Interviewer: The target is an NTF2-related export protein from Hemiptera, and the site is a largely helical surface rich in lysine and arginine. The binder is an antibody Fv.

Target: MLDPEQKSQIDLACRTAEDFTKHFYENLDKRRQLMVRFYMDTAVLVWNGNGTIGKDAIGKFLTDLPLTEHKLGSLDAQRVLDSAVGGKLAFLISVAGTVRYGSKNARPFTQNFMVTNHEDKWKIVSDCFRCQDPI

Starting design: VH: QVQLVQSGAEVKKPGASVKVSCKASGYTDTDDVINWVRQATGQGLEWMGWILFDEDYKGYAQKFQGRVTMTRNTSISTAYMELSSLRSEDTAVYYCAREEDDFSGFAMLYWGQGTTVTVSS VL: QSVLTQPPSVSAAPGQKVTISCSGSSSNIGSSSISWYQQLPGTAPKLLIYDSSKRASGIPDRFSGSKSGTSATLGITGLQTGDEADYYCGTVPDKESTDTVFGGGTKLTVL

Predicted starting complex, target first:
Amino acid sequence: MLDPEQKSQIDLACRTAEDFTKHFYENLDKRRQLMVRFYMDTAVLVWNGNGTIGKDAIGKFLTDLPLTEHKLGSLDAQRVLDSAVGGKLAFLISVAGTVRYGSKNARPFTQNFMVTNHEDKWKIVSDCFRCQDPI
Amino acid sequence: QVQLVQSGAEVKKPGASVKVSCKASGYTDTDDVINWVRQATGQGLEWMGWILFDEDYKGYAQKFQGRVTMTRNTSISTAYMELSSLRSEDTAVYYCAREEDDFSGFAMLYWGQGTTVTVSS
Amino acid sequence: QSVLTQPPSVSAAPGQKVTISCSGSSSNIGSSSISWYQQLPGTAPKLLIYDSSKRASGIPDRFSGSKSGTSATLGITGLQTGDEADYYCGTVPDKESTDTVFGGGTKLTVL
């Protein structure tokens, strides 16, 4: 059973995730060079199993990828337990959808973010992306 | 609370360069994207480019590639736009504009007062 | 082409409703968030709407934005003489360019 405070925290996680993912994929698809703004200085990206550490390295990695068009299918969010993140406010955001790389052949993807509020902005701590081959 | 204050009006001859400054006051954020937009008399808005203040990344409108340079000085919270090889059609009011703080939808929330640049022989 | 088309002018009486359209294509309005700006005579533009339908801070709720397909609309209800201004839509088109584009502007006259 959820009390009003618990329900309010779930609503915040959902609204935060909706706004975050909308802006993340709009900028990723249209203004790739601005993606550094989304990441903590020490953020980690795992892209199809390959790790990149630090916002500048992540930004360069993303800029070097082909242009993309993302279409979101599902979005889930939950608050991370405060003790697991040293008392910080953090959300786990799970996205599934399709991505197209300069062609008409869209591929399914999943992406998971851990975001924290840093100086009144939501920044990525951890980012895990998987693009799967079609069956 | 954020105010963008631009440098004063300029009169230039064709072939010269102009450098317009845009100083932020009040709340200043390291994630700022500063856009430059110009408007000739009786005309619409024309985007020139952006600069990401902290990382010194920039994107120029194709029309201005090779003529525009955008820079910044983070210690005094000031962005600059320099336009070279001026022509009479560059006569316009030049605005700096800061994007919405939350990475939202390409929106320019804070605007400077504008700097009139007149190019005449 | 990433051109956003707005009517050059619209007019209505005080207290009435007016809508201002912004027509584009699948490569801009169809795939991107739209912003709307008000420019009062002799002033810098002011943000009214971002993310296609969200009002900027301090903008009264008689201003509204929406988009459908390749067209976006700014709505103004309870029209006031102080609303007389130029109105611009803006967006970032798909992938051929990272350029922000603006519509040509619509002059609103309050009769």

How should I read the results?

Designer: Every structure is computed, and every binding outcome is inferred from those structures rather than measured. Numbering is sequential along each chain, and residues without a chain label are the target's. Each mutant builds on, and is compared with, the baseline: the best design so far.

Interviewer: Heavy-chain p.Asp31Ile and p.Phe106Lys replace an aspartate bonding to Arg37 and Lys123 and a ring against Glu26, Lys30 and Arg31. Would they mature affinity?

Designer: No, predicted affinity erodes. Neither newcomer finds a steady contact, so the lost salt bridge and packing probably go uncompensated.

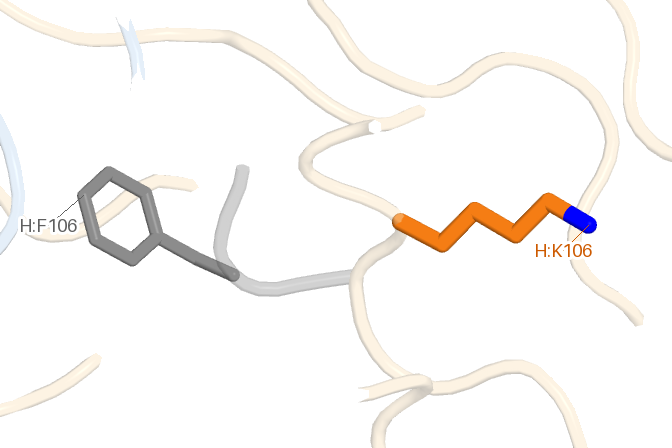
Heavy-chain p.Phe106Lys, old side chain gray and new orange, with no target residue (otherwise blue) close enough to draw. In every panel, a dashed line is a polar contact in that particular model; the text counts only contacts that most of the models share.

Interviewer: Heavy-chain p.Phe106Asp replaces that ring, and light-chain p.Asp51Tyr alters a contact with Lys22 and His23. True or false: this mutant binds less well.

Designer: True, far less well in the prediction. The tyrosine keeps both partners, but the new aspartate sits near Glu26, suggesting charge repulsion.

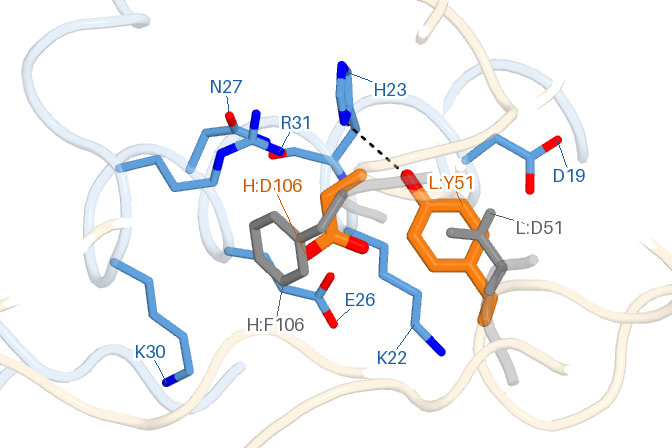
Light-chain p.Asp51Tyr and heavy-chain p.Phe106Asp with target Lys22, His23, Glu26 and Arg31.

Interviewer: Heavy-chain Asp102 grazes His23, while heavy-chain Phe103 rests on His23 and Phe38. Will p.Asp102Pro and p.Phe103Leu engage the target more strongly?

Designer: Yes, more strongly as modelled, making this the baseline. Proline lies against Arg37 and Phe38; leucine reaches Phe20 and Trp122 and makes a backbone hydrogen bond to His23. Better hydrophobic packing probably helps, though neither change can be credited alone.

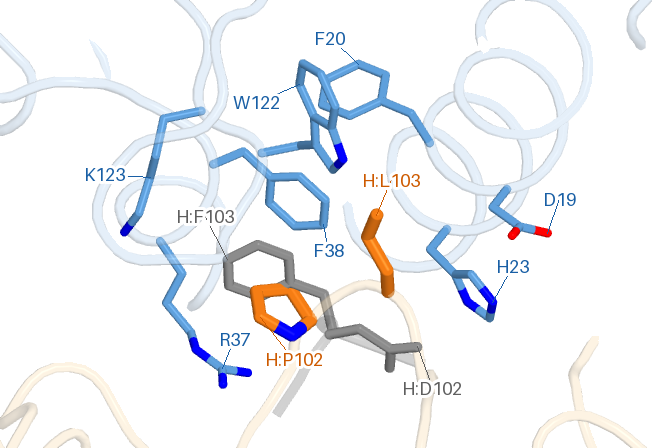
Heavy-chain p.Asp102Pro and p.Phe103Leu with target Phe20, His23, Arg37, Phe38 and Trp122.

Interviewer: Heavy-chain Asp31 now pairs with Lys121 and Lys123, and light-chain Ser32 hydrogen-bonds to Lys30. Assess whether p.Asp31Tyr with p.Ser32Met damages binding.

Designer: It does; predicted binding suffers. Tyrosine hydrogen-bonds to Lys55 and Lys123, and methionine leans on Glu26 and Lys30. These contacts apparently cannot replace two salt bridges and the serine's bond.

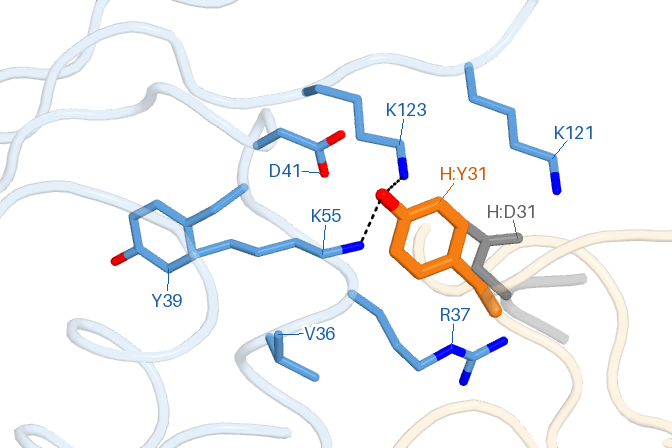
Heavy-chain p.Asp31Tyr with target Arg37, Lys55, Lys121 and Lys123.

Interviewer: Light-chain p.Ser31Arg and p.Ser32Asp replace two hydrogen-bond partners of Lys30. Do they reduce the hold?

Designer: No, the computed hold is about the same, and the baseline stays. Arginine pairs with Asp29 and aspartate with Lys30, but they also approach like charges, Lys30 and Glu26 respectively, perhaps cancelling the gains.

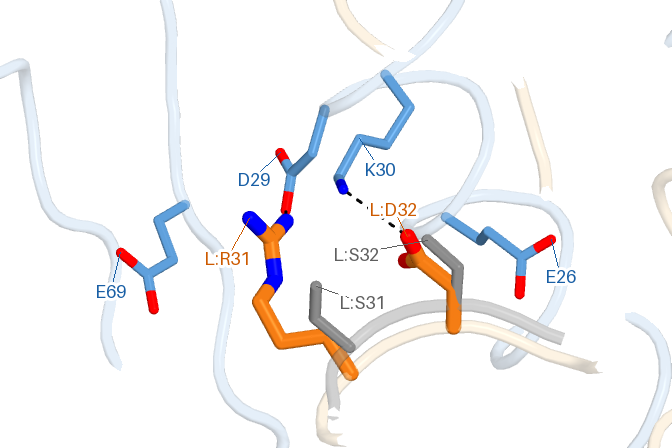
Light-chain p.Ser31Arg and p.Ser32Asp with target Glu26, Asp29 and Lys30.

Interviewer: Heavy-chain p.Glu55Ile and light-chain p.Asp51Asn replace acids that pair with Lys55 and Lys22 but sit near Asp56 and Asp19. Keep or toss?

Designer: Toss; modelled binding worsens. Isoleucine touches Val36 and asparagine hydrogen-bonds to Lys22. The salt bridges seem to be worth more than the relief from repulsion.

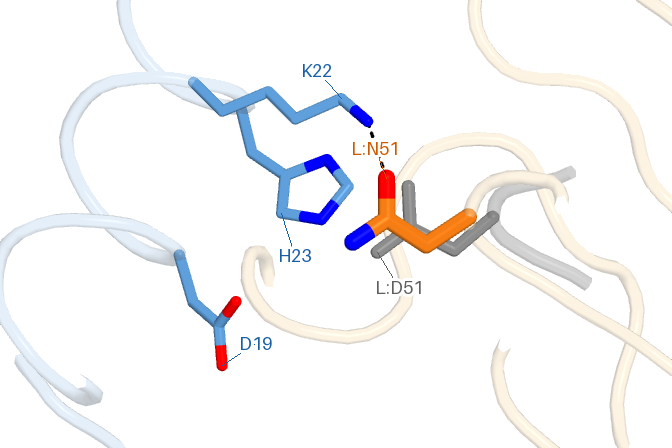
Light-chain p.Asp51Asn with target Asp19, Lys22 and His23.

Interviewer: Heavy-chain Tyr57 lies on Val36, and heavy-chain Phe106 now only brushes Arg31. Would p.Tyr57Pro with p.Phe106Leu count as affinity-maturing?

Designer: No, affinity is expected to fall. Proline meets Gln33 instead, and leucine stays marginal. Losing Val36 may matter, as may bonds lost elsewhere to Arg37, Lys30 and Lys22.

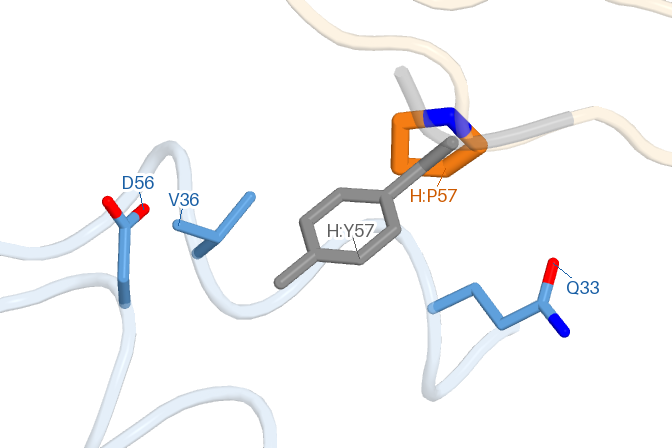
Heavy-chain p.Tyr57Pro with target Gln33 and Val36.

Interviewer: Heavy-chain Trp50 covers Gln33 and Leu34, and light-chain Lys95 sits near like-charged Arg100. True or false: p.Trp50Val with p.Lys95His weakens binding.

Designer: False; predicted binding is about as good, so the baseline stands. Valine has no steady partner, while histidine reaches Leu67, possibly offsetting that loss.

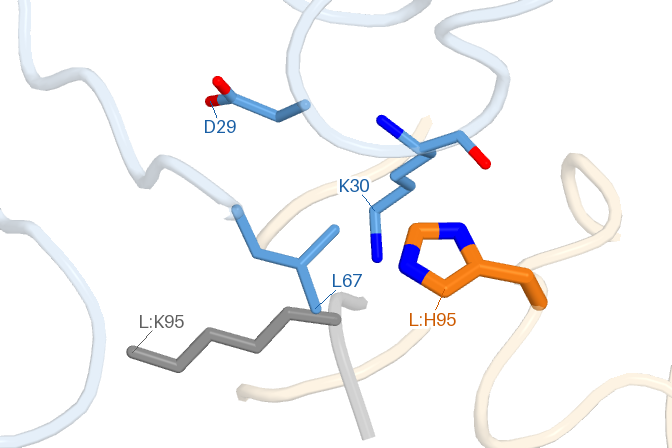
Light-chain p.Lys95His with target Lys30 and Leu67.

Interviewer: Heavy-chain Leu103 nestles against Phe20 and Trp122, and light-chain Ser33 hydrogen-bonds to Glu26. Will p.Leu103Lys and p.Ser33Tyr strengthen engagement?

Designer: No, computed engagement is far weaker. Lysine merely skims His23, and tyrosine contacts Lys22 and Glu26 without the serine's bonds. A charge probably suits the aromatic patch poorly, though both changes could contribute.

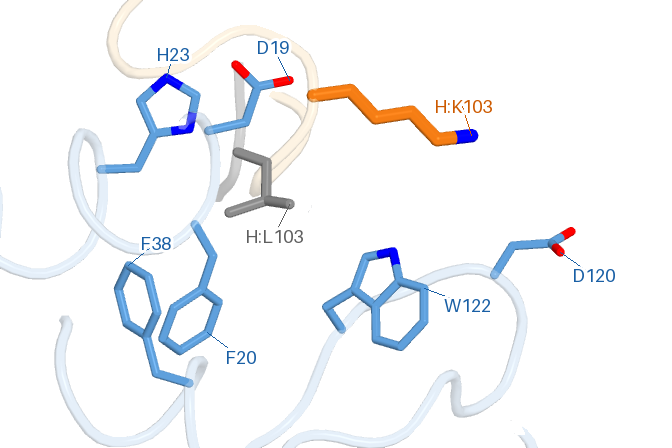
Heavy-chain p.Leu103Lys with target Phe20, His23 and Trp122.

Interviewer: Heavy-chain Gly105 makes a backbone hydrogen bond to His23, and light-chain Ser32 holds Lys30. Is p.Gly105Ala with p.Ser32Asn damaging?

Designer: It is; binding suffers in the model. Alanine has no steady contact, and asparagine hardly reaches Glu26 or Lys30. Neighbouring heavy-chain residues also lose contacts, so the loop may need glycine's small size or flexibility.

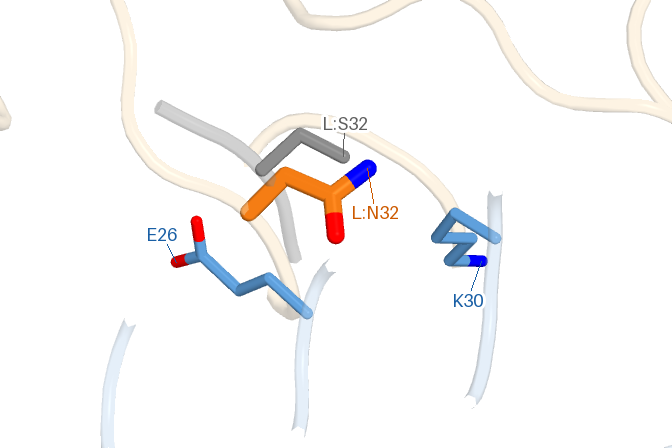
Light-chain p.Ser32Asn with target Glu26 and Lys30.

Interviewer: Heavy-chain p.Asp31Ser and p.Gly105Leu replace the acid pairing with Lys121 and Lys123 and the glycine bonded to His23. Does the hold loosen?

Designer: Yes, the predicted hold is reduced. Serine keeps Arg37, and leucine meets Glu26, Lys30 and Arg31. The likely costs are the missing salt bridges and heavy-chain Leu103 leaving Phe20 and Trp122.

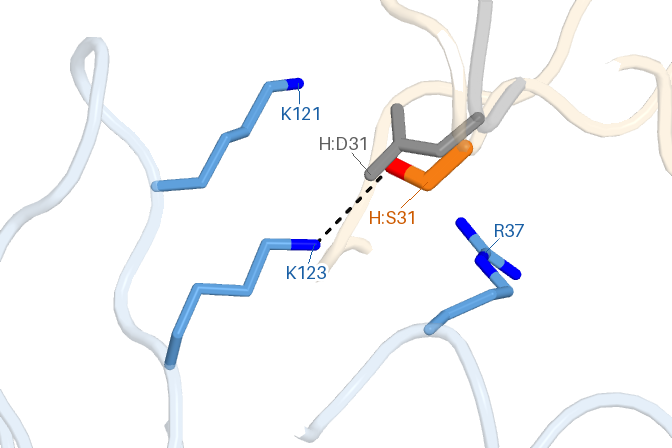
Heavy-chain p.Asp31Ser with target Arg37, Lys121 and Lys123.

Interviewer: Heavy-chain Lys58 grazes Gln33, and light-chain Lys95 remains near Arg100. Keep or toss p.Lys58Thr with p.Lys95Asn?

Designer: Keep; predicted binding improves, and this becomes the baseline. Asparagine fits against Lys30 and Arg31, bonding backbone to backbone with Lys30, while threonine stays peripheral. The new bond and reduced repulsion plausibly help, but neither change is tested alone.

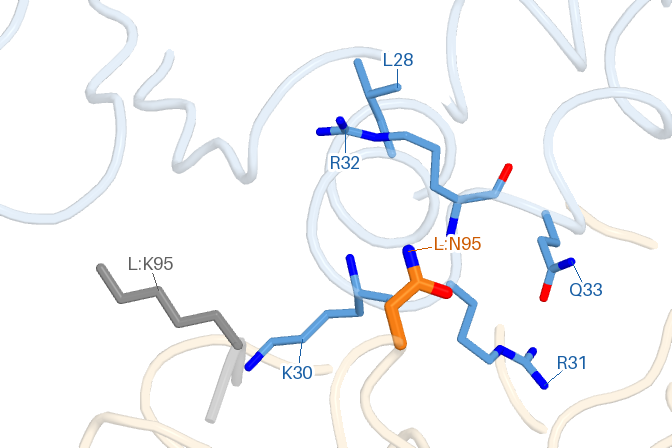
Light-chain p.Lys95Asn with target Lys30 and Arg31.

Interviewer: Heavy-chain Leu103 contacts Phe20 and Trp122, and light-chain Val92 touches Glu26 and Arg31. Would p.Leu103Tyr with p.Val92Lys mature affinity?

Designer: No, modelled affinity erodes. Tyrosine lies against Phe20, His23 and Phe38 and bonds to Trp122's backbone; lysine bonds to Lys30's backbone and touches Arg31. These contacts don't readily explain the decline.

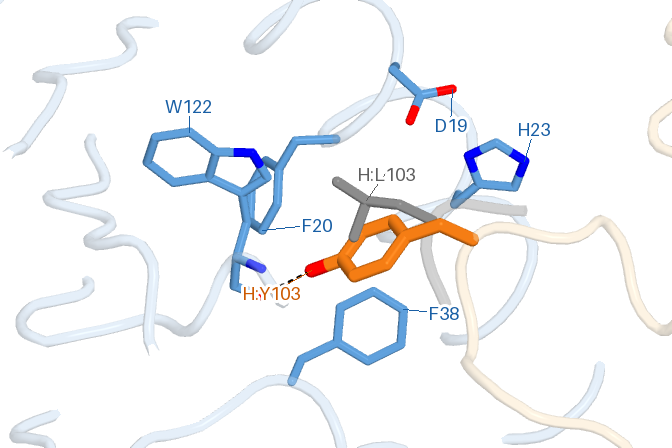
Heavy-chain p.Leu103Tyr with target Phe20, His23, Phe38 and Trp122.

Interviewer: Heavy-chain Asp29 pairs with Lys121, and light-chain Ser33 bonds to Glu26. True or false: with p.Asp29Met and p.Ser33Gly, binding falls below the baseline.

Designer: True, it is predicted to bind less well. Methionine finds no steady partner and glycine scarcely meets Glu26, so the lost polar bonds are the likely cause.

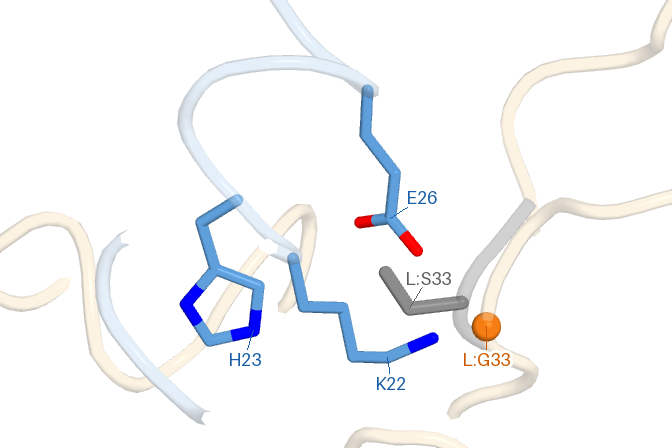
Light-chain p.Ser33Gly with target Lys22, His23 and Glu26.

Interviewer: Which design is best overall?

Designer: The one carrying heavy-chain p.Lys58Thr, p.Asp102Pro and p.Phe103Leu with light-chain p.Lys95Asn. It is predicted to bind better than the start, with a confidently modelled interface.

Final design: VH: QVQLVQSGAEVKKPGASVKVSCKASGYTDTDDVINWVRQATGQGLEWMGWILFDEDYTGYAQKFQGRVTMTRNTSISTAYMELSSLRSEDTAVYYCAREEDPLSGFAMLYWGQGTTVTVSS VL: QSVLTQPPSVSAAPGQKVTISCSGSSSNIGSSSISWYQQLPGTAPKLLIYDSSKRASGIPDRFSGSKSGTSATLGITGLQTGDEADYYCGTVPDNESTDTVFGGGTKLTVL

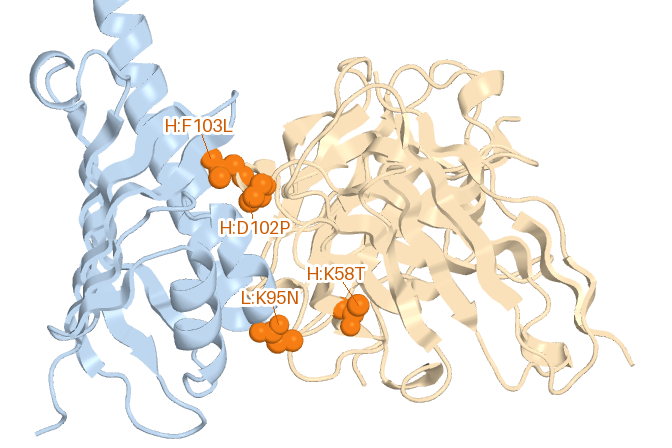
The final complex, target pale blue and binder pale orange, with changed side chains as orange spheres.

Interviewer: What does this target want from a binder?

Designer: The changes come in pairs, so lessons about single positions are inferences. The predictions favor hydrophobic heavy-chain Pro102 and Leu103 against Phe20, Phe38 and Trp122, with glycine at heavy-chain 105. Around them, they favor acids facing target lysines, at heavy-chain 29, 31 and 55 and light-chain 51. Small, neutral polar residues suit light-chain 33 and 95, beside Glu26 and Lys30.

They disfavor trading those salt bridges for neutral contacts or enlarging that glycine. The largest predicted losses come in mutants that put lysine at heavy-chain 103, by the aromatic patch, or aspartate at heavy-chain 106, beside Glu26.